User: The target is the general stress protein from Emticicia.

Target sequence: MENQEFKEIAQIIDSVKFGMLSTLGKGNKIHSRPMTTSQIEDNGYIWFFTSIETDLVKEISLKDSIQLSYAEPTDNVYISINGDAEIINNKAKKEELWTPLAKAWFPKGVDDPNLVLVKIKVNEAEVWDSGSNRILSLAKIVKAIFNSERFEADDDSHKVIKM

Starting binder: GKKSKKEKVRELFREFLKGKAIQFLQTQQRYDQYKEAYERNADKDITEEEKRKYLREAALELLKSFLKSFKRSFKKLLRKIAKLN

Co-folded model of the target and the binder:
């Protein structure tokens, strides 16, 4: 259905790496911060490392709807994502996703007691992508479909942190 | 005026290379940002050898990201050239 289009979006996000993640804060204010993407999975999930002590984690625990933006102006590529976020504290998943870049903020590594993952389920993605010097193309709305290989049979791979 | 196919291809390559040159400079700036963050957040006991290992690994990771972007953009360039009549 839309799996091939999502793979193209995933390749773009993987190369750009930095996104602006927006959450709904107190008083209906939107708070945004730069985030380094750890991984995007073909099944419609995007993962970030963060500290459990951030406002980001508190806000997601109260309201899980998020917006995530990526931009690479030199390639005229822009992506806007709506999704739902979940906080995950799972050592095996942290080890799988770990990159040297994360060490800049988490020098203790995967065993840092404050280190948690933000797991984002992509609900919709809009893509602007042009192969020319000028972008006039409007990308279609791409809706990520949750994979039929859901994690129902493997609860050990995920833990939900209750706030 | 009308441009030959050869001139159109040259222009596409030139613009592609300009974009990648800018992205490479941005990659260097990102490396400096990671270096500063690492130096700010690392334990005071960290050795120079550990610091150099981190910086090398971070540089390689950022270069891999740049190369993935380069490959994707180059494939798009080739498709545009193939569509020229």
């Amino acid at each position: 259905m839309e799996n091939q289009e999502f793979k193209e979006i995933a390749q773009i996000i993987d190369s750009v790496k930095f996104g602006m993640l927006s959450t709904l804060g107190k008083g209906n204010k939107i708070h945004s911060r730069p985030m380094t993407t750890s991984q995007i999975e073909d099944n419609g999930y995007i993962w970030f490392f963060t500290s459990i002590e951030t406002d980001l984690v508190k806000e997601i625990s109260l309201k899980d709807s998020i917006q995530l933006s990526y931009a690479e102006p030199t390639d005229n590529v822009y992506i806007s994502i709506n999704g739902d976020a979940e906080i995950i504290n799972n050592k095996a998943k942290k080890e799988e996703l770990w990159t040297p870049l994360a060490k800049a903020w988490f020098p203790k590594g995967v065993d840092d007691p404050n280190l948690v993952l933000v797991k984002i389920k992509v609900n919709e993605a809009e893509v602007w992508d042009s192969g020319s010097n000028r972008i006039l193309s409007l990308a279609k709305i791409v809706k990520a479909i949750f994979n039929s290989e859901r994690f129902e049979a493997d609860d050990d791979s995920h833990k939900v942190i209750k706030m | 005026g009308k441009k030959s196919k050869k001139e159109k291809v040259r222009e596409l390559f030139r613009e592609f290379l300009k974009g990648k040159a800018i992205q490479f400079l941005q990659t260097q700036q990102r490396y400096d940002q990671y270096k500063e963050a690492y130096e700010r957040n690392a334990d005071k006991d960290i050795t120079e050898e550990e610091k150099r290992k981190y910086l090398r690994e971070a540089a390689l990771e950022l270069l891999k990201s740049f190369l993935k972007s380069f490959k994707r953009s180059f494939k798009k360039l080739l498709r545009k050239i193939a569509k020229l009549n």

Advisor: All structures and outcomes here come from computational prediction, so real binding may differ.

User: Is the binder predicted to weaken with Tyr38 to Gln, Asn41 to His and Ala58 to Gly?

Advisor: Yes, greatly, so the starting design remains the baseline. In the binder's first helix, Tyr38 rests on target Ala104, while Asn41 hydrogen-bonds to that residue's backbone and touches Pro107. Ala58, in the second helix, only grazes the target. The variant cannot be placed reliably, leaving the cause unclear.

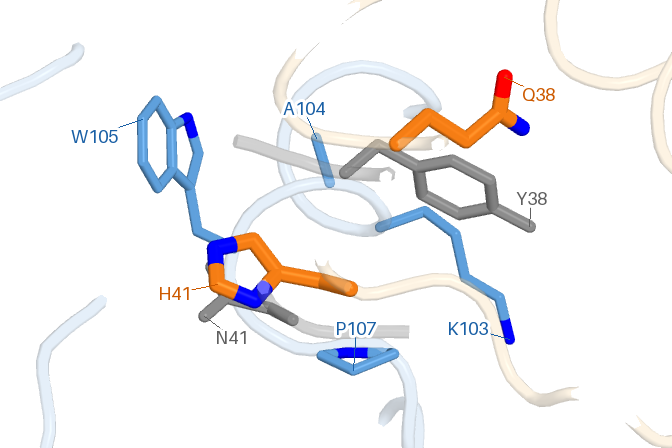
Asn41 to His and Tyr38 to Gln near Ala104 and Pro107, with old side chains gray, new ones orange and target residues blue. Dashes in these pictures mark polar contacts in a single prediction; a bond that most other predictions lack is treated as absent in the text.

User: With Ser65 to Val, would predicted binding suffer?

Advisor: No, it improves, making this the baseline. This second-helix position gives up a hydrogen bond to target Ser15's backbone but stays against Lys17, and binder Lys68 gains packing on Asp14 and Ser15. Valine may suit the nonpolar stem of Lys17 better.

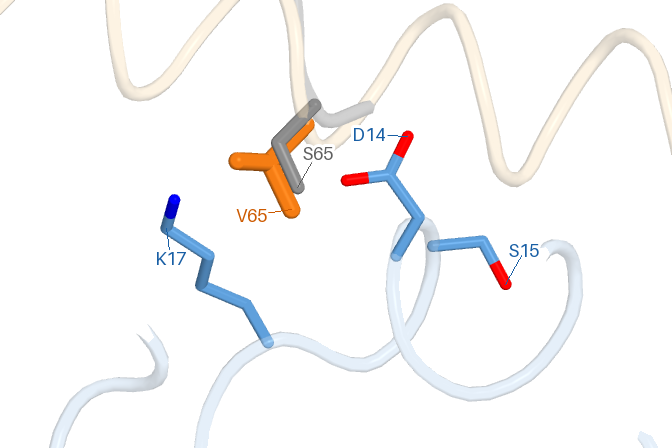
Ser65 to Val beside target Asp14, Ser15 and Lys17.

User: Should Lys80 to Ser raise or lower predicted binding?

Advisor: Neither, most likely, and the baseline stays. Late in the second helix, neither side chain keeps steady contact with the target.

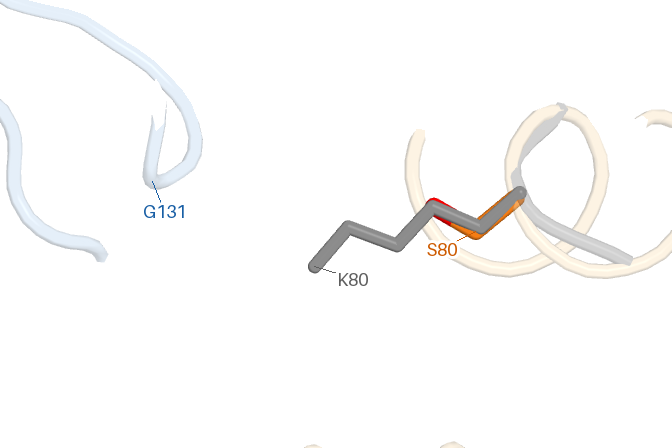
Lys80 to Ser near target Gly131.

User: Do Tyr54 to Asp and Ala58 to Ile reduce predicted affinity?

Advisor: No, they raise it, and both are kept. In the second helix, Tyr54 lies against target Lys103 and Ala104. Asp54 instead forms a salt bridge with Lys103, as does binder Glu57, while Tyr38 loses touch with that lysine. The larger Ile58 reaches Ala104. Charge pairing and nonpolar packing could both contribute.

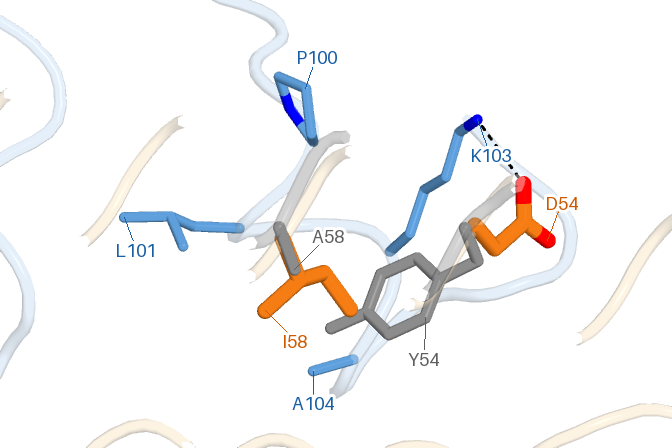
Tyr54 to Asp and Ala58 to Ile around target Lys103 and Ala104.

User: How do Tyr34 to Trp, Glu57 to Gln, Leu62 to Ala and Lys76 to Asp affect modelled affinity?

Advisor: They lower it sharply and are dropped. In the first helix, Trp34 keeps tyrosine's contacts with target Phe18, Leu101 and Trp105 but loses Ala104 and the hydrogen bond to Thr36. In the second, Ala62 no longer reaches Leu101, and salt bridges vanish between binder 57 and Lys103, 76 and Asp129, and 68 and Asp14. Any of these losses could matter.

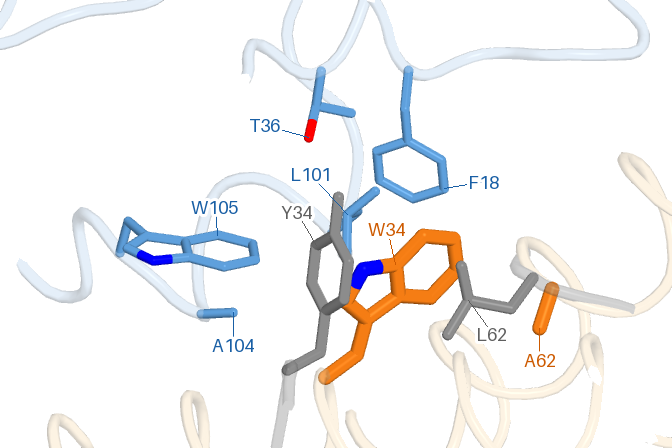
Tyr34 to Trp and Leu62 to Ala near target Phe18, Leu101 and Trp105.

User: Do Glu15 to Gln, Gln26 to Arg, Tyr34 to Leu and Ala42 to Val make a weaker binder in the predictions?

Advisor: No, a stronger one, which becomes the baseline. In the first helix, Arg26 turns a glancing contact with target Glu72 into a salt bridge, while position 15 has no lasting contact either way. Leu34 retains Ala104 and Trp105 but gives up Phe18, Leu101 and Thr36. In the loop, Val42 settles on Pro107, which alanine only brushes. No single change can take the credit.

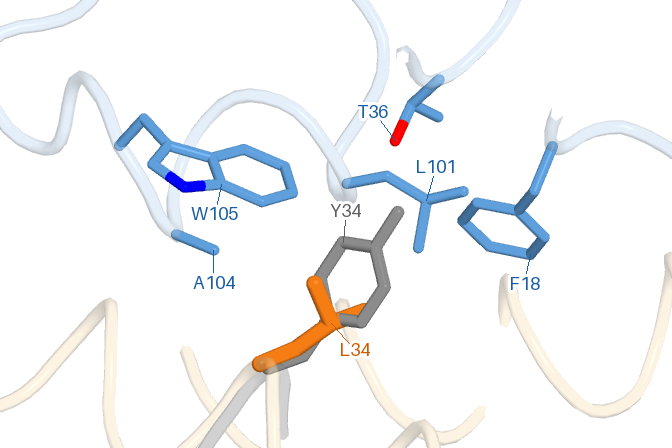
Tyr34 to Leu among target Phe18, Leu101, Ala104 and Trp105.

User: If Arg56 becomes Gly, is binding expected to suffer?

Advisor: No, it should hold steady, and the baseline stands. Neither residue engages the target from this second-helix position, although binder Gln23 loses its packing against target Thr74.

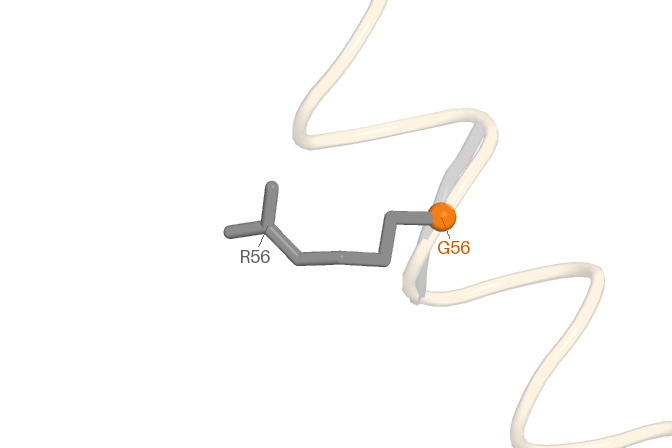
Arg56 to Gly, with no target residue close enough to draw.

User: Would Tyr38 to Met be expected to raise or lower binding?

Advisor: Lower it, most likely, so tyrosine stays. Met38 keeps the backbone hydrogen bond and packing with target Ala104 but loses Pro107, and binder Ala37 slips off Ala104. The flat ring probably covers this patch better than a flexible chain.

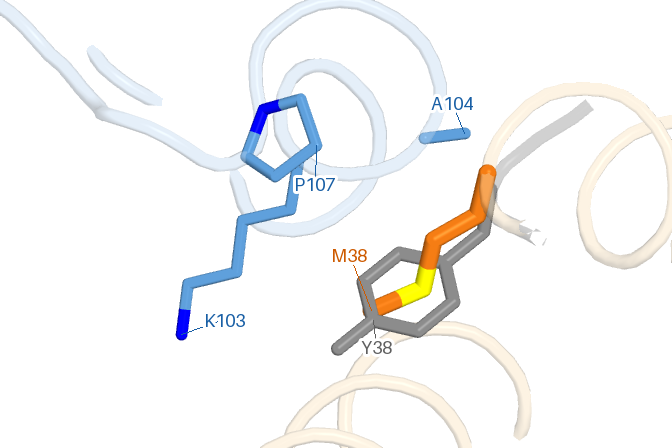
Tyr38 to Met beside target Ala104 and Pro107.

User: Do Ser4 to Thr and Arg40 to Glu reduce computed affinity?

Advisor: No, it stays about level, and neither is kept. Position 4, in the opening loop, and 40, in the first helix, lack steady target contacts before and after. Binder Leu34 loses contact with target Trp105 at no evident cost.

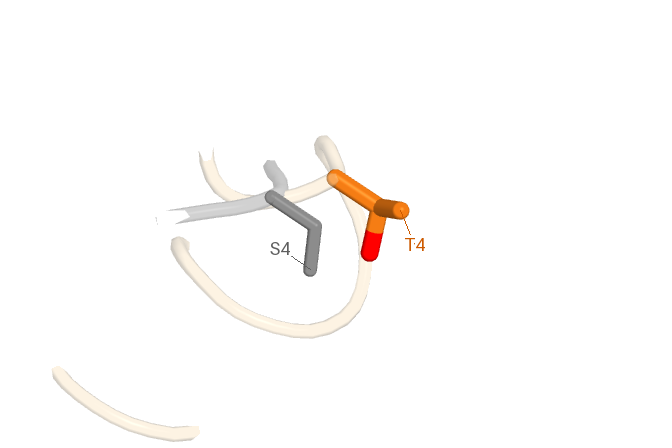
Ser4 to Thr, with no target residue in drawing range.

User: What do Glu57 to Asp, Glu61 to Ile, Lys68 to Asp and Ser69 to His do to predicted affinity?

Advisor: They lower it greatly, so these second-helix changes are discarded. The shorter Asp57 touches target Pro100 instead of pairing with Lys103. Asp68 loses lysine's contacts with Ser15 and Asp14, whose charge may repel it. Ile61 stays on Pro100 and Leu101. His69 gains contacts with Ser15, Glu72 and Asp75, but binder Gln23 loses Thr74 and its packing on Glu72, perhaps through crowding.

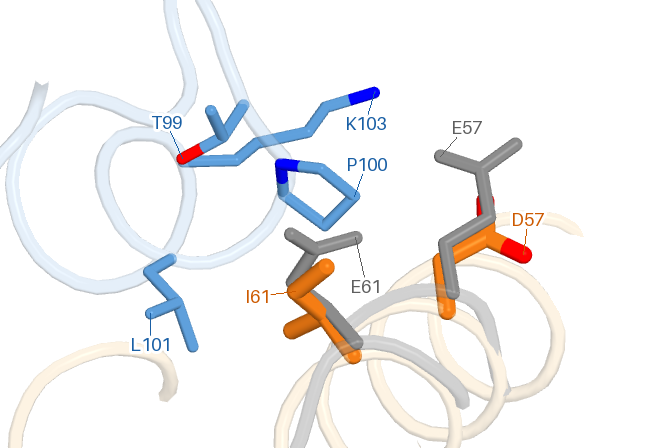
Glu61 to Ile and Glu57 to Asp near target Pro100, Leu101 and Lys103.

User: Is the binder expected to be weaker with Phe13 to Ile, Ala37 to Thr and Glu50 to Lys?

Advisor: No, stronger, and all are carried forward. In the first helix, Thr37 touches target Ala104 and Trp105 just as alanine does, and position 13 stays out of contact. In the second, Ile58 gains packing on Lys103, but Lys50 brings a like charge near it, where Glu50 has no steady contact. The contacts do not clearly explain the gain.

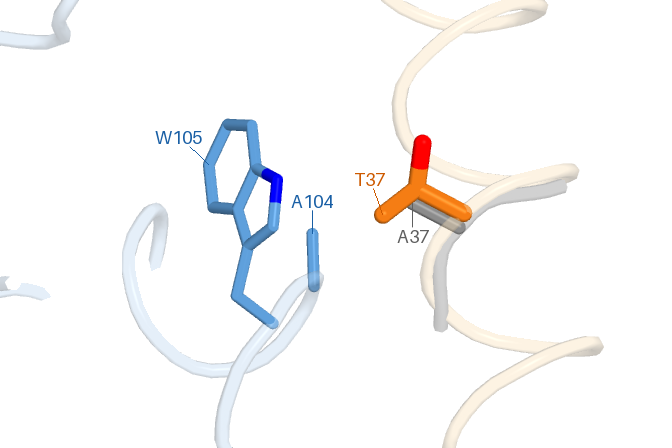
Ala37 to Thr against target Ala104 and Trp105.

User: Would modelled binding suffer with Asn41 to Leu, Asp43 to Gln, Ile58 to Gly and Lys80 to Ser?

Advisor: Yes, heavily, so the baseline holds. Leu41 still touches target Trp105 and Pro107, but its side chain cannot hydrogen-bond to Ala104's backbone. Gly58 gives up packing on Lys103 and Ala104 and may loosen its helix. Binder Thr37's packing and Tyr38's backbone bond to Ala104 also go. Loop position 43 skims Lys108 either way, and Ser80 appears neutral when tried alone, so suspicion falls on 41 and 58.

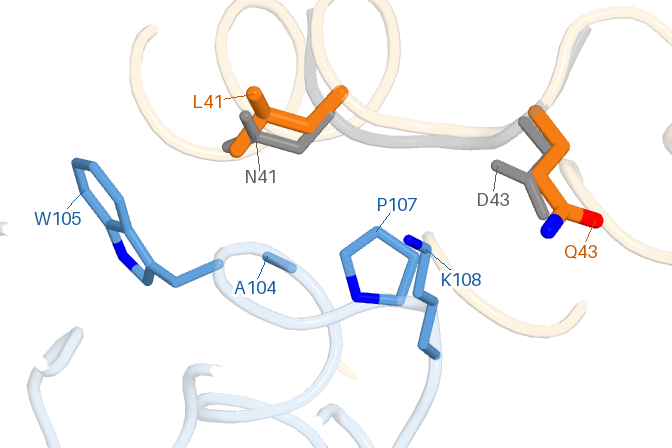
Asn41 to Leu and Asp43 to Gln near target Ala104, Trp105, Pro107 and Lys108.

User: Would Lys76 to Arg push predicted binding up or down?

Advisor: Probably neither, so lysine stays. This second-helix position loses a hydrogen bond to target Asp75's backbone but keeps the salt bridge to Asp129 and hydrogen bond to Ser130. Either positive side chain seems to serve.

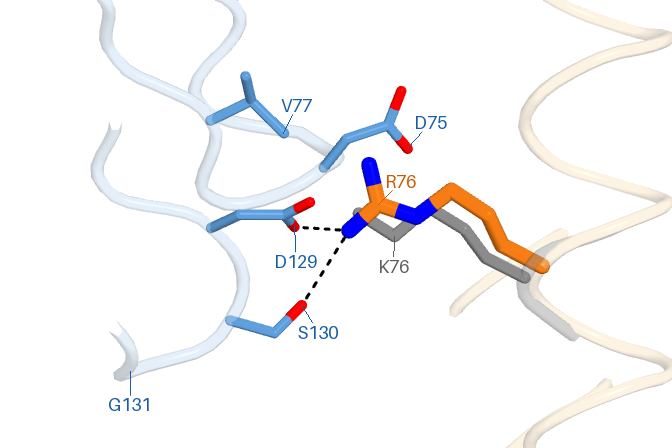
Lys76 to Arg beside target Asp75, Asp129 and Ser130.

User: Do Glu57 to Arg, Glu61 to Asp and Arg72 to Lys reduce expected affinity?

Advisor: Yes, by a lot, and none is kept. Along the second helix, Arg57 cannot pair with the positive target Lys103, and Lys72 stays on Ile12 but loses arginine's salt bridge to Asp129. Asp61 keeps its packing and adds a hydrogen bond to Leu101's backbone, while binder Asn41 leaves Trp105. The broken charge pairs are plausible causes.

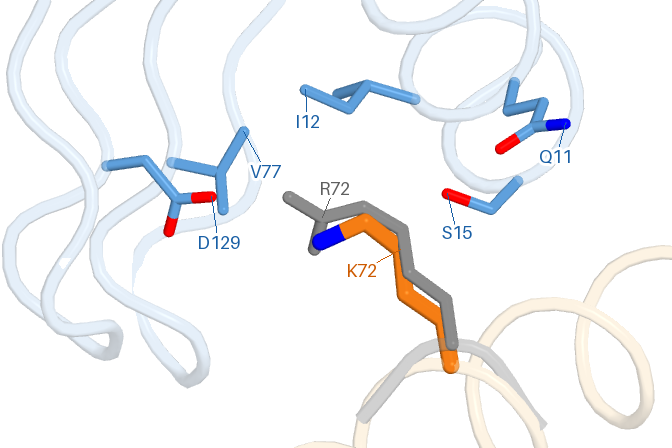
Arg72 to Lys near target Ile12 and Asp129.

User: How does Lys80 to Leu affect predicted affinity?

Advisor: It leaves it about the same, and the baseline stays. Lysine just brushes target Ser130, whereas leucine lies against Gly131 and Ser132. With serine also neutral, this peripheral position seems to matter little.

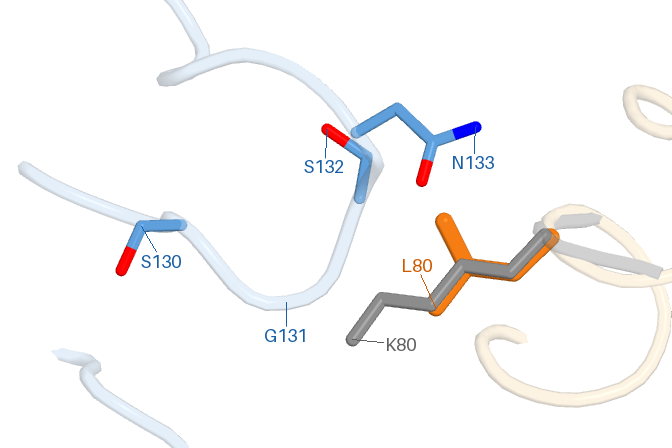
Lys80 to Leu near target Ser130, Gly131 and Ser132.

User: Does Arg26 to Glu make a weaker binder, as predicted?

Advisor: No, a roughly equivalent one, so arginine stays. The salt bridge with target Glu72 gives way to neighboring negative charges, suggesting that this pair contributes little.

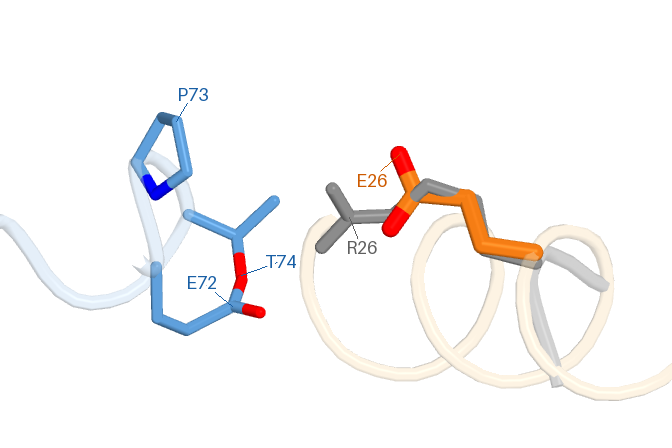
Arg26 to Glu beside target Glu72.

User: Which design is best overall, and what does the target want?

Advisor: The baseline reached with Phe13 to Ile, Ala37 to Thr and Glu50 to Lys is predicted to bind far better than the start, with a confidently modelled interface.

Final binder: GKKSKKEKVRELIRQFLKGKAIQFLRTQQRYDQLKETYERNVDKDITEEKKRKDLREIALELLKVFLKSFKRSFKKLLRKIAKLN

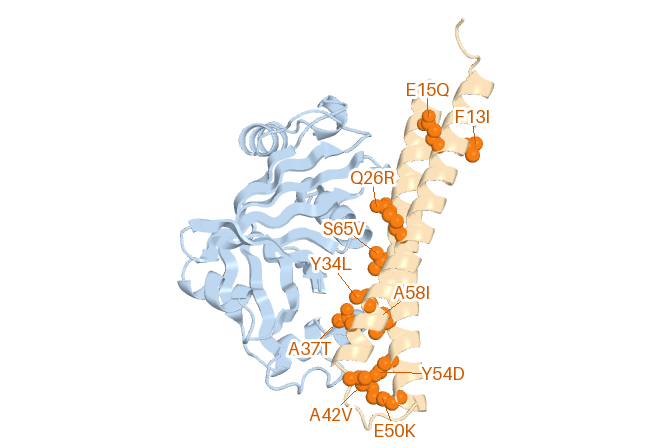
The final complex, with the target pale blue, the binder pale orange and side chains that differ from the start as orange spheres.

The predictions favor close, largely nonpolar packing over target Leu101, Ala104, Trp105 and Pro107, supplied by binder Leu34, Thr37, Tyr38, Val42, Ile58 and Leu62, with Asn41 bonding to Ala104's backbone. They also favor valine at 65 against target Lys17, acidic residues at 54 and 57 facing Lys103, and Arg72 plus a positive residue at 76 facing Asp129. Binder Gln23 retains hydrogen bonds to target Glu72, Thr74 and Asp75, while positions 26 and 80 look tolerant.

They argue against methionine at 38 and, less certainly because those changes come in groups, against glycine at 58, alanine at 62, replacing Asn41 or Glu57, and acids at 68 or 76.